The target is a bacterial lipoyl-binding domain-containing protein.

Target sequence: MKNIRNFNIRTDLWYETGDGFWLDVHGNTARIGMSPLVQETTGSFVAINLNKEATPLARGESFGSLEAEKHVGHLKAPVSGKIVTVNPKVLENPRLINTDPYGKGWLVEIEMNRFEEEKQNLLKGEVEVTAWFESEIAKYEDKGWIAES

Starting nanobody, numbered sequentially along its chain: EVQLVESGGGVVQPGGSLRLSCAASGFTYPINVMYWYRQAAGIERELIASILSSGSAQYVDSVKGRFTISRDNSENTMYLQMNSLRAEDTGLYYCAALSSDPSSTPFGWSIKYWGQGTLVTVSS

Computed backbone of the complex, before any changes:
Amino acid sequence: MKNIRNFNIRTDLWYETGDGFWLDVHGNTARIGMSPLVQETTGSFVAINLNKEATPLARGESFGSLEAEKHVGHLKAPVSGKIVTVNPKVLENPRLINTDPYGKGWLVEIEMNRFEEEKQNLLKGEVEVTAWFESEIAKYEDKGWIAES
Amino acid sequence: EVQLVESGGGVVQPGGSLRLSCAASGFTYPINVMYWYRQAAGIERELIASILSSGSAQYVDSVKGRFTISRDNSENTMYLQMNSLRAEDTGLYYCAALSSDPSSTPFGWSIKYWGQGTLVTVSS
Repeated sequence: MKNIRNFNIRTDLWYETGDGFWLDVHGNTARIGMSPLVQETTGSFVAINLNKEATPLARGESFGSLEAEKHVGHLKAPVSGKIVTVNPKVLENPRLINTDPYGKGWLVEIEMNRFEEEKQNLLKGEVEVTAWFESEIAKYEDKGWIAES
Repeated sequence: EVQLVESGGGVVQPGGSLRLSCAASGFTYPINVMYWYRQAAGIERELIASILSSGSAQYVDSVKGRFTISRDNSENTMYLQMNSLRAEDTGLYYCAALSSDPSSTPFGWSIKYWGQGTLVTVSS
């Protein structure tokens, strides 16, 4: 966990930068959640729908949808594979994504089938992730989406 | 049609210098972060430096004090000045960039793009 411009960020995870997912990779399986910055910019999450276990996914394909107070978006798969686990706690309480983004707020686990090919589309490493989050935080501060105080 | 094109690679003696360029074209949206990576034979690609649009830069320990990353936003070009080159600096040097595309990123986040690489050989 590293403090980046007052956000606590896990810089030891993989990140998909288009939709702000973190990926906790163990072998061929990845646990997927949303980064803290997304939760700070969208407000509280009010509803989530996730595709069922055993659903095959291609990278970029929708695996669910997420609704915040003023935002609705599809959850695009960060990697190709198959959903093997869906987090029942976030289906019951989407606010866990906001309050515990790296812990109880995870979404799905994917058994990946093209990770060696697809990992080049992700960020990994402390310097890479730090530079990205610093840029994203500055961008949202300039837009007024994040309060500095 | 988005492109990152590296140039400036070549053969140099130990202790020598090279300046790499990465020219970006076809980007509709601002480039948020640019990176230099390198890949030696038989090794995974590794990050060496990053630079924000503000000019703020970071380096990995192995190149600190020898390499300088810089950026010309008006020309959409990034540079890597490499001084005091060593044999272990030999490899393919890749440019990468993060840029927002609202049509592809519903939350306004960044897409990662790669260049094709330029070869640096440090040998006596």

All structures and binding effects described here are computed predictions, and none is measured.

## Variant 1

Together, N32->D, A57->T and L98->I are predicted to impair binding severely. In the starting binder, the first baseline, L98 rests against target W132, N32 grazes target S135, E136 and K139, and A57 has no stable contact. The variant cannot be placed reliably, leaving the cause unresolved, and is dropped.

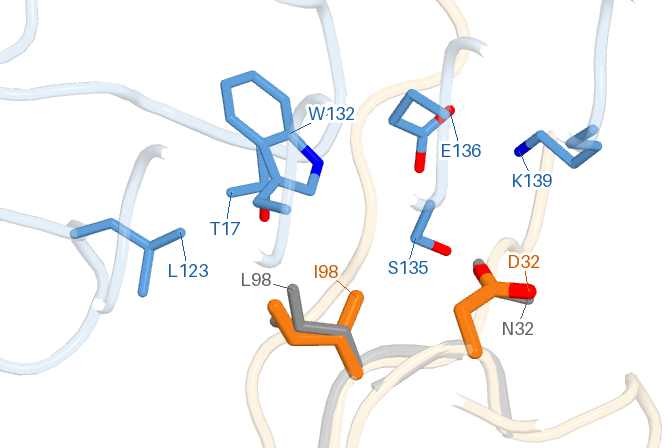
L98->I and N32->D overlaid on the baseline pose near target W132 and E136, with old side chains gray, new ones orange and target residues blue. Dashes in these pictures mark polar contacts in a single prediction; the discussion ignores those that don't recur across predictions.

## Variant 2

N32->P, Q58->L and S104->G are predicted to diminish binding sharply and are not kept. All three original residues touch the target only lightly, yet no dependable pose emerges. Proline may distort CDR1, but the contacts do not explain the loss.

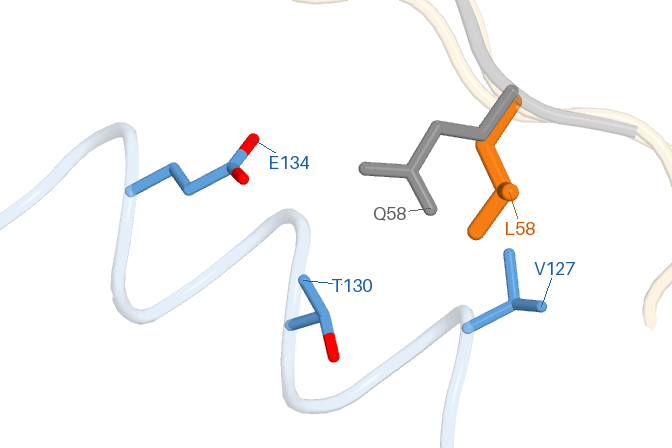
Q58->L overlaid on the baseline pose beside target V127, T130 and E134.

## Variant 3

The combination of L52->G, Q58->N, S100->A and S110->T is predicted to impair binding greatly. Glycine removes the side chain that meets target A131, and alanine lacks the hydroxyl with which S100 can hydrogen-bond to target K139. Either could contribute, although the new pose is uncertain. The baseline stands.

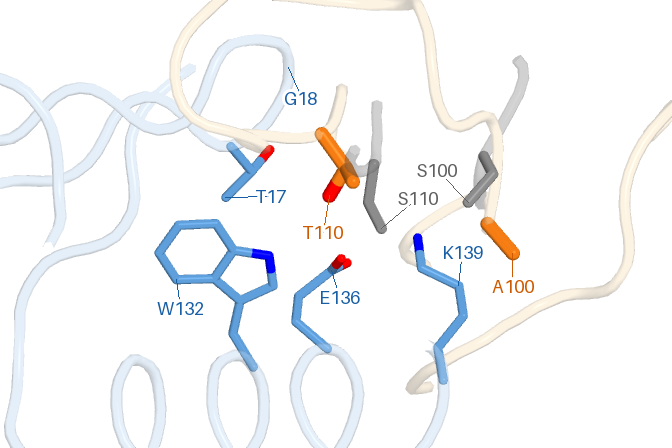
S110->T and S100->A overlaid on the baseline pose near target T17, E136 and K139.

## Variant 4

L52->F with F107->W is predicted to diminish binding. Baseline L52 lies against target A131, and F107 against target T42. The larger rings may fit poorly, but there is no reliable pose to confirm crowding. Neither swap is retained.

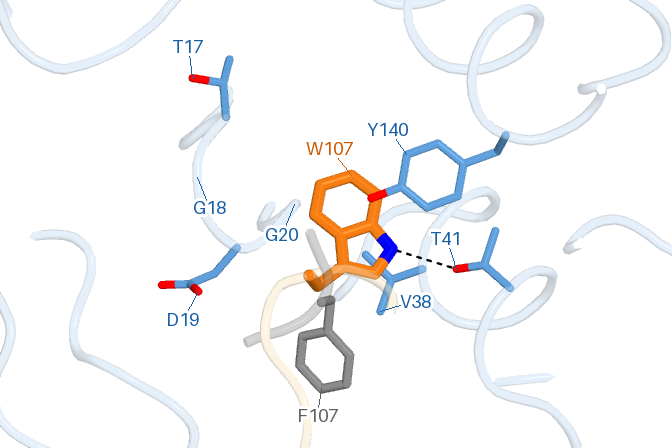
F107->W with target D19, V38, T41 and Y140.

## Variant 5

The swaps N32->K and S104->D are predicted to impair binding strongly and are discarded. Baseline N32 brushes target K139 and nearby helix residues, while S104 brushes target D19. Both swaps could bring like charges together, but without a trustworthy pose the contacts establish no cause.

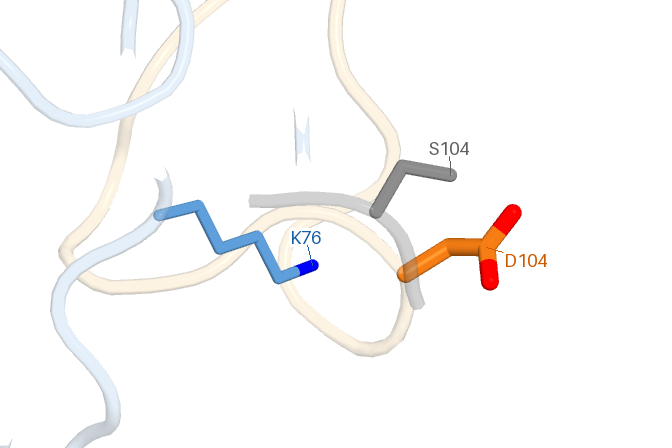
S104->D overlaid on the baseline pose with target K76.

## Variant 6

Combining V33->M, Y35->L, T105->H and W109->L is predicted to diminish binding steeply. In the baseline, V33 meets target A131, Y35 meets target L123 and E128, and W109 spans a patch including target G18, V38 and W132. T105 has no stable partner. With several contacts altered and no clear pose, the loss cannot be apportioned, and the set is dropped.

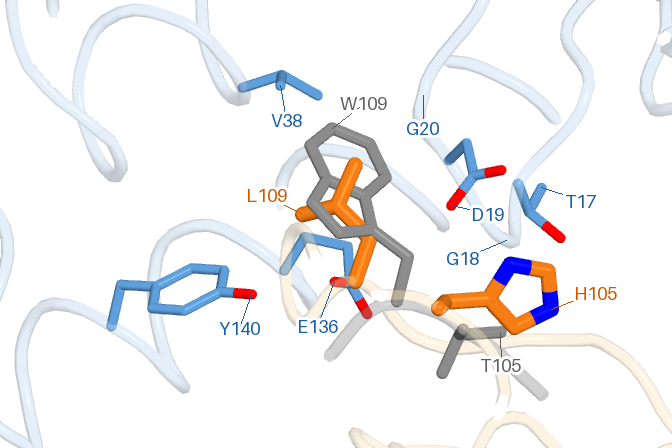
W109->L and T105->H with target G18, V38 and Y140.

## Variant 7

N32->D, Q58->L, W109->F and S110->T are jointly predicted to impair binding severely. Baseline W109 hydrogen-bonds to target Y140, and S110 to target T17, G18 and E136. Phenylalanine lacks the indole donor, whereas threonine keeps a hydroxyl. The variant has no reliable pose, like every earlier one replacing N32, so CDR3 need not be responsible. The baseline is unchanged.

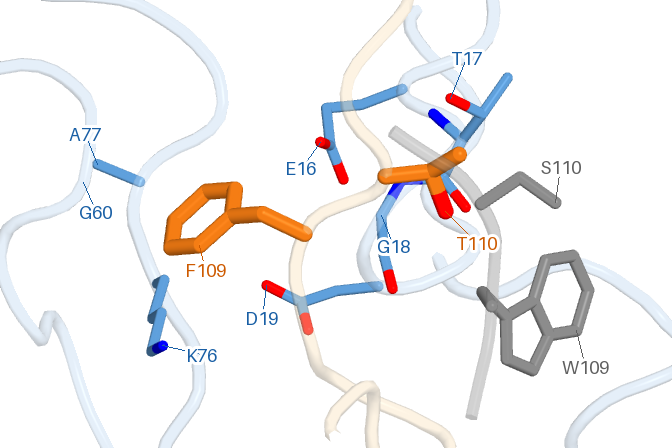
W109->F and S110->T overlaid on the baseline pose near target T17, G18 and D19.

## Variant 8

Pairing Y35->L with S50->R is predicted to diminish binding greatly, and neither is kept. Leucine cannot reproduce the hydrogen bond from Y35 to the backbone of target E128. Arginine adds bulk and charge where S50 skims the nonpolar target residues V127 and A131. Both are plausible causes, though the pose is unresolved.

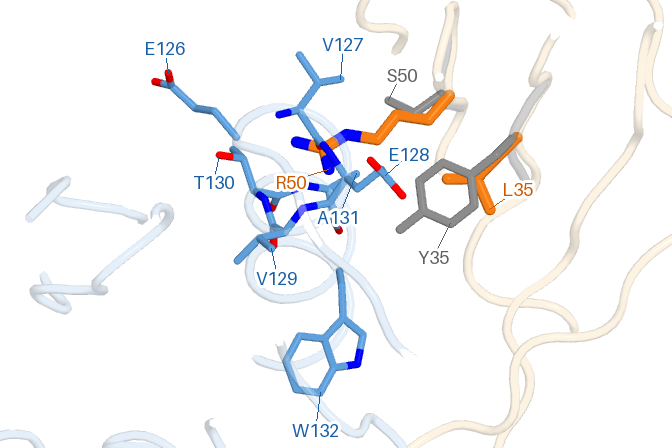
Y35->L and S50->R overlaid on the baseline pose beside target V127, E128 and A131.

## Variant 9

S50->T with F107->P is predicted to boost binding greatly. Binder position 50 keeps its glancing contact with target V127 and A131. Position 107 leaves target T42 and settles against target K139, Y140, K143 and W145, while binder W109 loses its hydrogen bond to Y140. Proline may shape CDR3 to suit this aromatic and lysine-lined surface, although its effect is not isolated. This variant becomes the baseline.

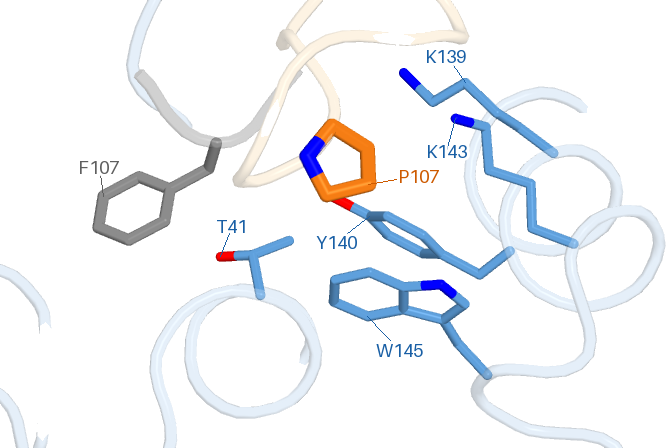
F107->P near target K139, Y140, K143 and W145, with the old binder overlaid on the new pose.

## Variant 10

Y35->R, L52->D and W109->Y are predicted to impair binding sharply and are set aside. Charges replace the side chains lying against target L123, E128 and A131, and a smaller ring replaces the broadly contacting tryptophan. Lost nonpolar packing is a possible cause, but no dependable pose supports it.

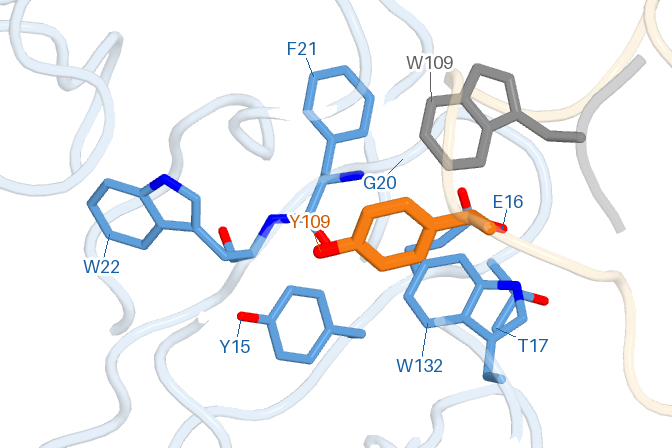
W109->Y overlaid on the baseline pose near target T17, G20 and W132.

## Variant 11

The pair Q58->L and S110->T is predicted to diminish binding strongly. L58 packs more closely against target V127, and T110 keeps the serine's hydrogen bonds while adding packing against target T17. However, neighbouring W109 loses contact with target G20, L37 and V38, which may outweigh these local gains. The baseline stays.

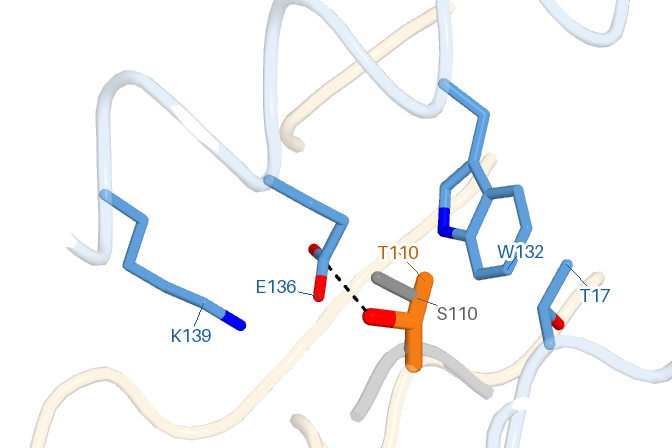
S110->T with target T17, W132 and E136.

## Variant 12

Q58->L, P106->Y, W109->F and S110->T are predicted to leave binding about unchanged. L58 rests on target V127, and binder position 106 shifts from target T41 to V38. F109 trades the tryptophan's broad packing for a backbone hydrogen bond to target G18. Bonds from T110 to target E136 and from G108 to target K139 disappear, as does some P107 packing. Gains and losses may cancel, and the variant is not adopted.

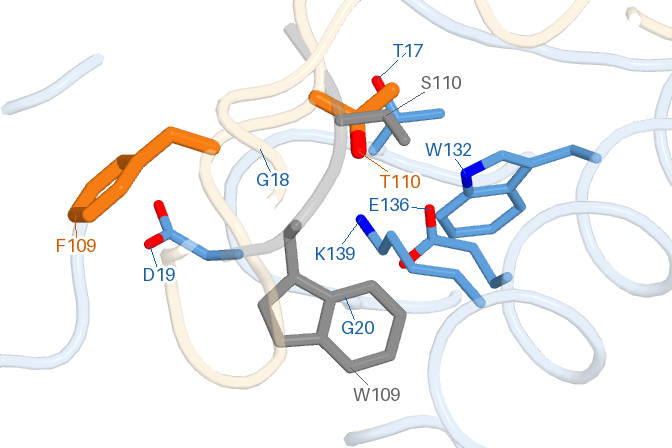
W109->F and S110->T with target T17, G18 and E136.

## Variant 13

Together, S100->M, S104->D, P107->Q and W109->T are predicted to impair binding greatly. They remove the serine bonded to target K139, the proline against target Y140 and W145, and the tryptophan reaching target V38 and W132. No reliable pose distinguishes these effects, and the baseline holds.

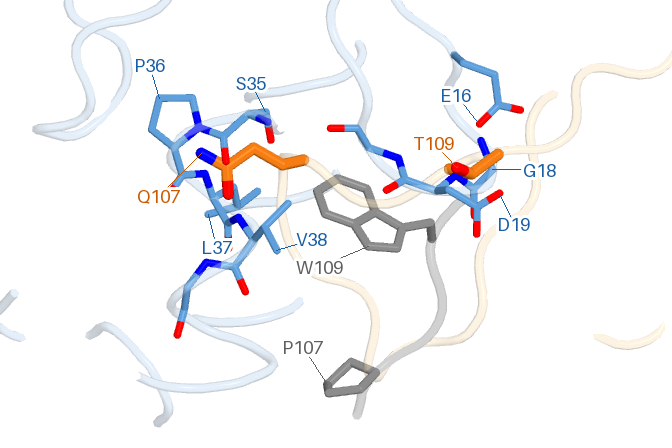
W109->T and P107->Q overlaid on the baseline pose near target G18, L37 and V38.

## Variant 14

P106->N plus W109->S is predicted to diminish binding. N106 gives up the proline's contact with target T41 and only grazes target G18 and D19. S109 touches G18 and hydrogen-bonds to its backbone. Binder P107 also loses target Y140, and G108 its bond to target K139, suggesting a less well seated loop. Neither swap carries forward.

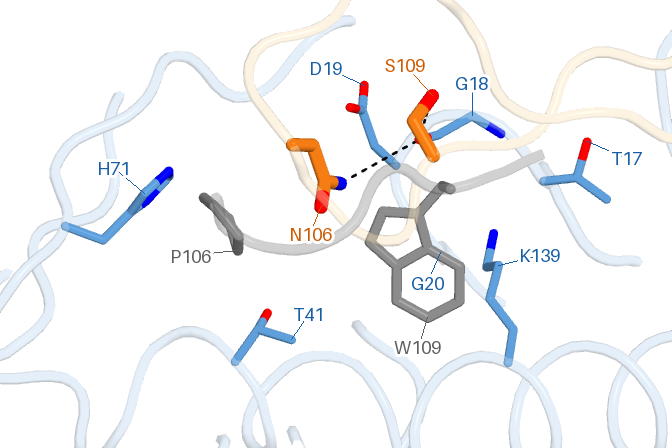
W109->S and P106->N with target G18, D19 and T41.

## Variant 15

The set V33->N, S104->E, P106->L and W109->L is predicted to impair binding severely and is dropped. A polar amide replaces the valine against target A131, while CDR3 loses the proline against target T41 and its tryptophan. Packing or loop shape may suffer, but the pose is too uncertain to tell.

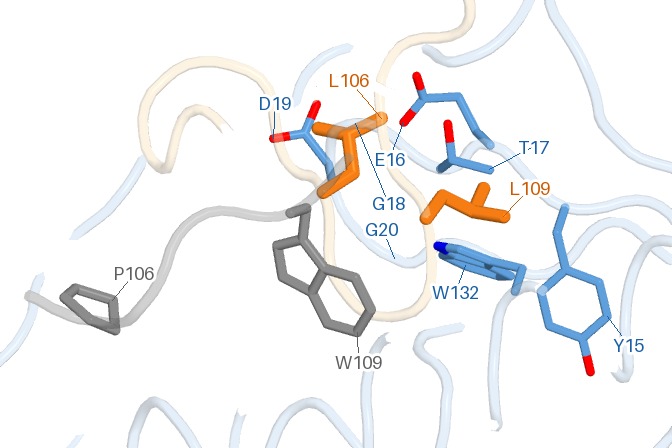
W109->L and P106->L overlaid on the baseline pose near target G18, D19 and W132.

## Variant 16

Y29->S, P106->Y and W109->F are predicted to diminish binding sharply. Binder position 29 has no stable contact before or after. Y106 spreads over target D19, M34, V38, T42 and H71, while F109 retains the target's G18 loop and V38 but loses L37, W132 and E136. Framework Y37 also loses its hydrogen bond to target E128, so the new packing may come at a cost elsewhere. The baseline is retained.

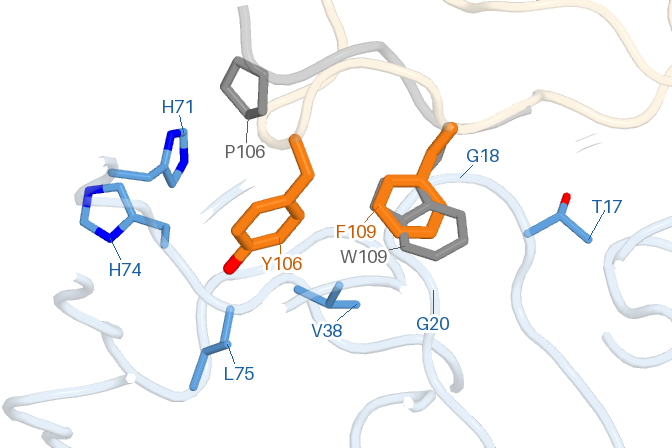
W109->F and P106->Y with target G18, V38 and H71.

## Variant 17

Combining T50->S, Q58->L, S110->T and I111->R is predicted to improve binding. L58 lies against target V127 and T130, and T110 packs against target T17 but no longer bonds to target E136. W109 gains a backbone hydrogen bond to target G18, its packing narrowing to D19. P106 gains target Y140, P107 exchanges target Y140 and W145 for D19, and G108 loses its bond to target K139.

Only T50->S and I111->R separate this design from variant 11. Since S50 still just skims the target and R111 has no stable contact, their effect may be indirect, perhaps through loop shape. All four swaps enter the baseline.

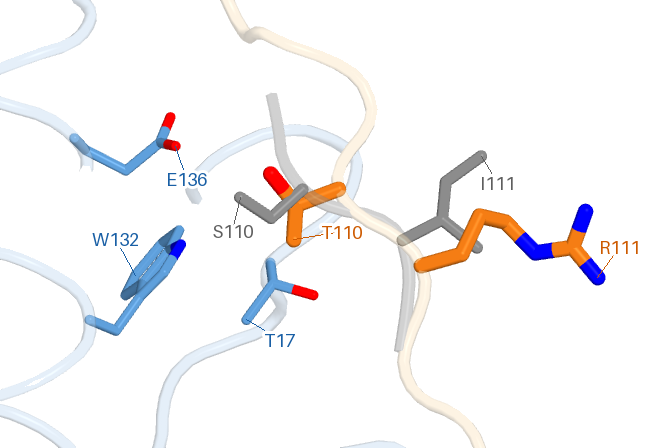
S110->T and I111->R with target T17, W132 and E136.

## Variant 18

L58->D, S104->G and W109->N are together predicted to boost binding and are carried forward. D58 keeps contact with target V127 but loses T130, and G104, like the serine, only brushes target W145. N109 loses packing against target D19 while preserving the backbone hydrogen bond to G18, suggesting that this loop arrangement needs no large ring there. The contacts at the swapped positions do not explain the gain.

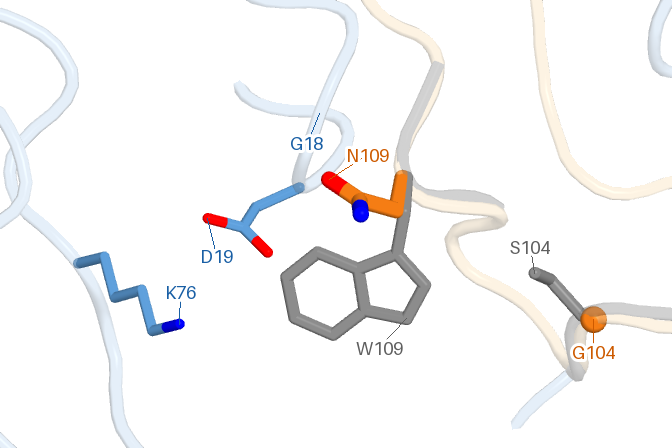
W109->N and S104->G with target G18, D19 and K76.

## What the predictions favor

Variant 18 is the best design overall and is predicted to improve binding greatly over the start. It carries Q58->D, S104->G, F107->P, W109->N, S110->T and I111->R.

Final sequence: EVQLVESGGGVVQPGGSLRLSCAASGFTYPINVMYWYRQAAGIERELIASILSSGSADYVDSVKGRFTISRDNSENTMYLQMNSLRAEDTGLYYCAALSSDPSGTPPGNTRKYWGQGTLVTVSS

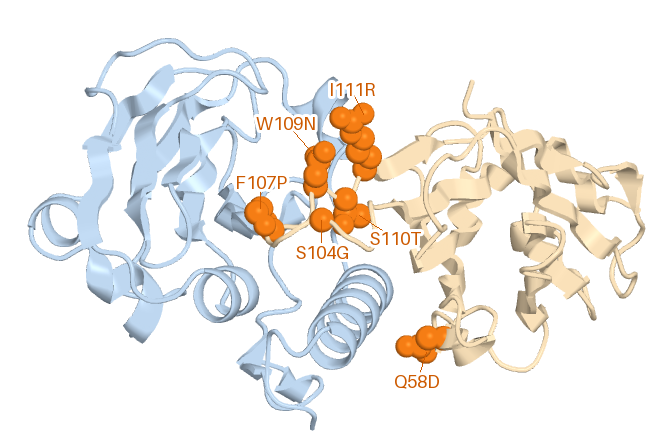
The final complex, with the target pale blue, the binder pale orange and side chains that differ from the start as orange spheres.

Along target L123 to W132, the predictions favor nonpolar packing supported by hydrogen bonds. Binder V33 and L52 cover target A131, L47 meets target V127, and L98 meets target L123 and W132, while tyrosines 35 and 37 bond to target E128. Nearby, binder E44 forms a salt bridge with target K119, and K112 and W114 bond to the target backbone.

In CDR3, they favor a small hydroxyl side chain at 100 for target K139, prolines at 106 and 107 around target Y140, and backbone pairing of 109 and 110 with target T17 and G18. Asparagine and threonine serve in that pairing, but loop context appears to matter more than bulk, since Q58->L with S110->T accompanies predicted losses, no change and a gain.

The predictions argue against replacing binder N32, V33, Y35, L52 or S100, with the caution that each is changed only alongside other positions. They also give no reason to add large side chains merely to touch more of the target.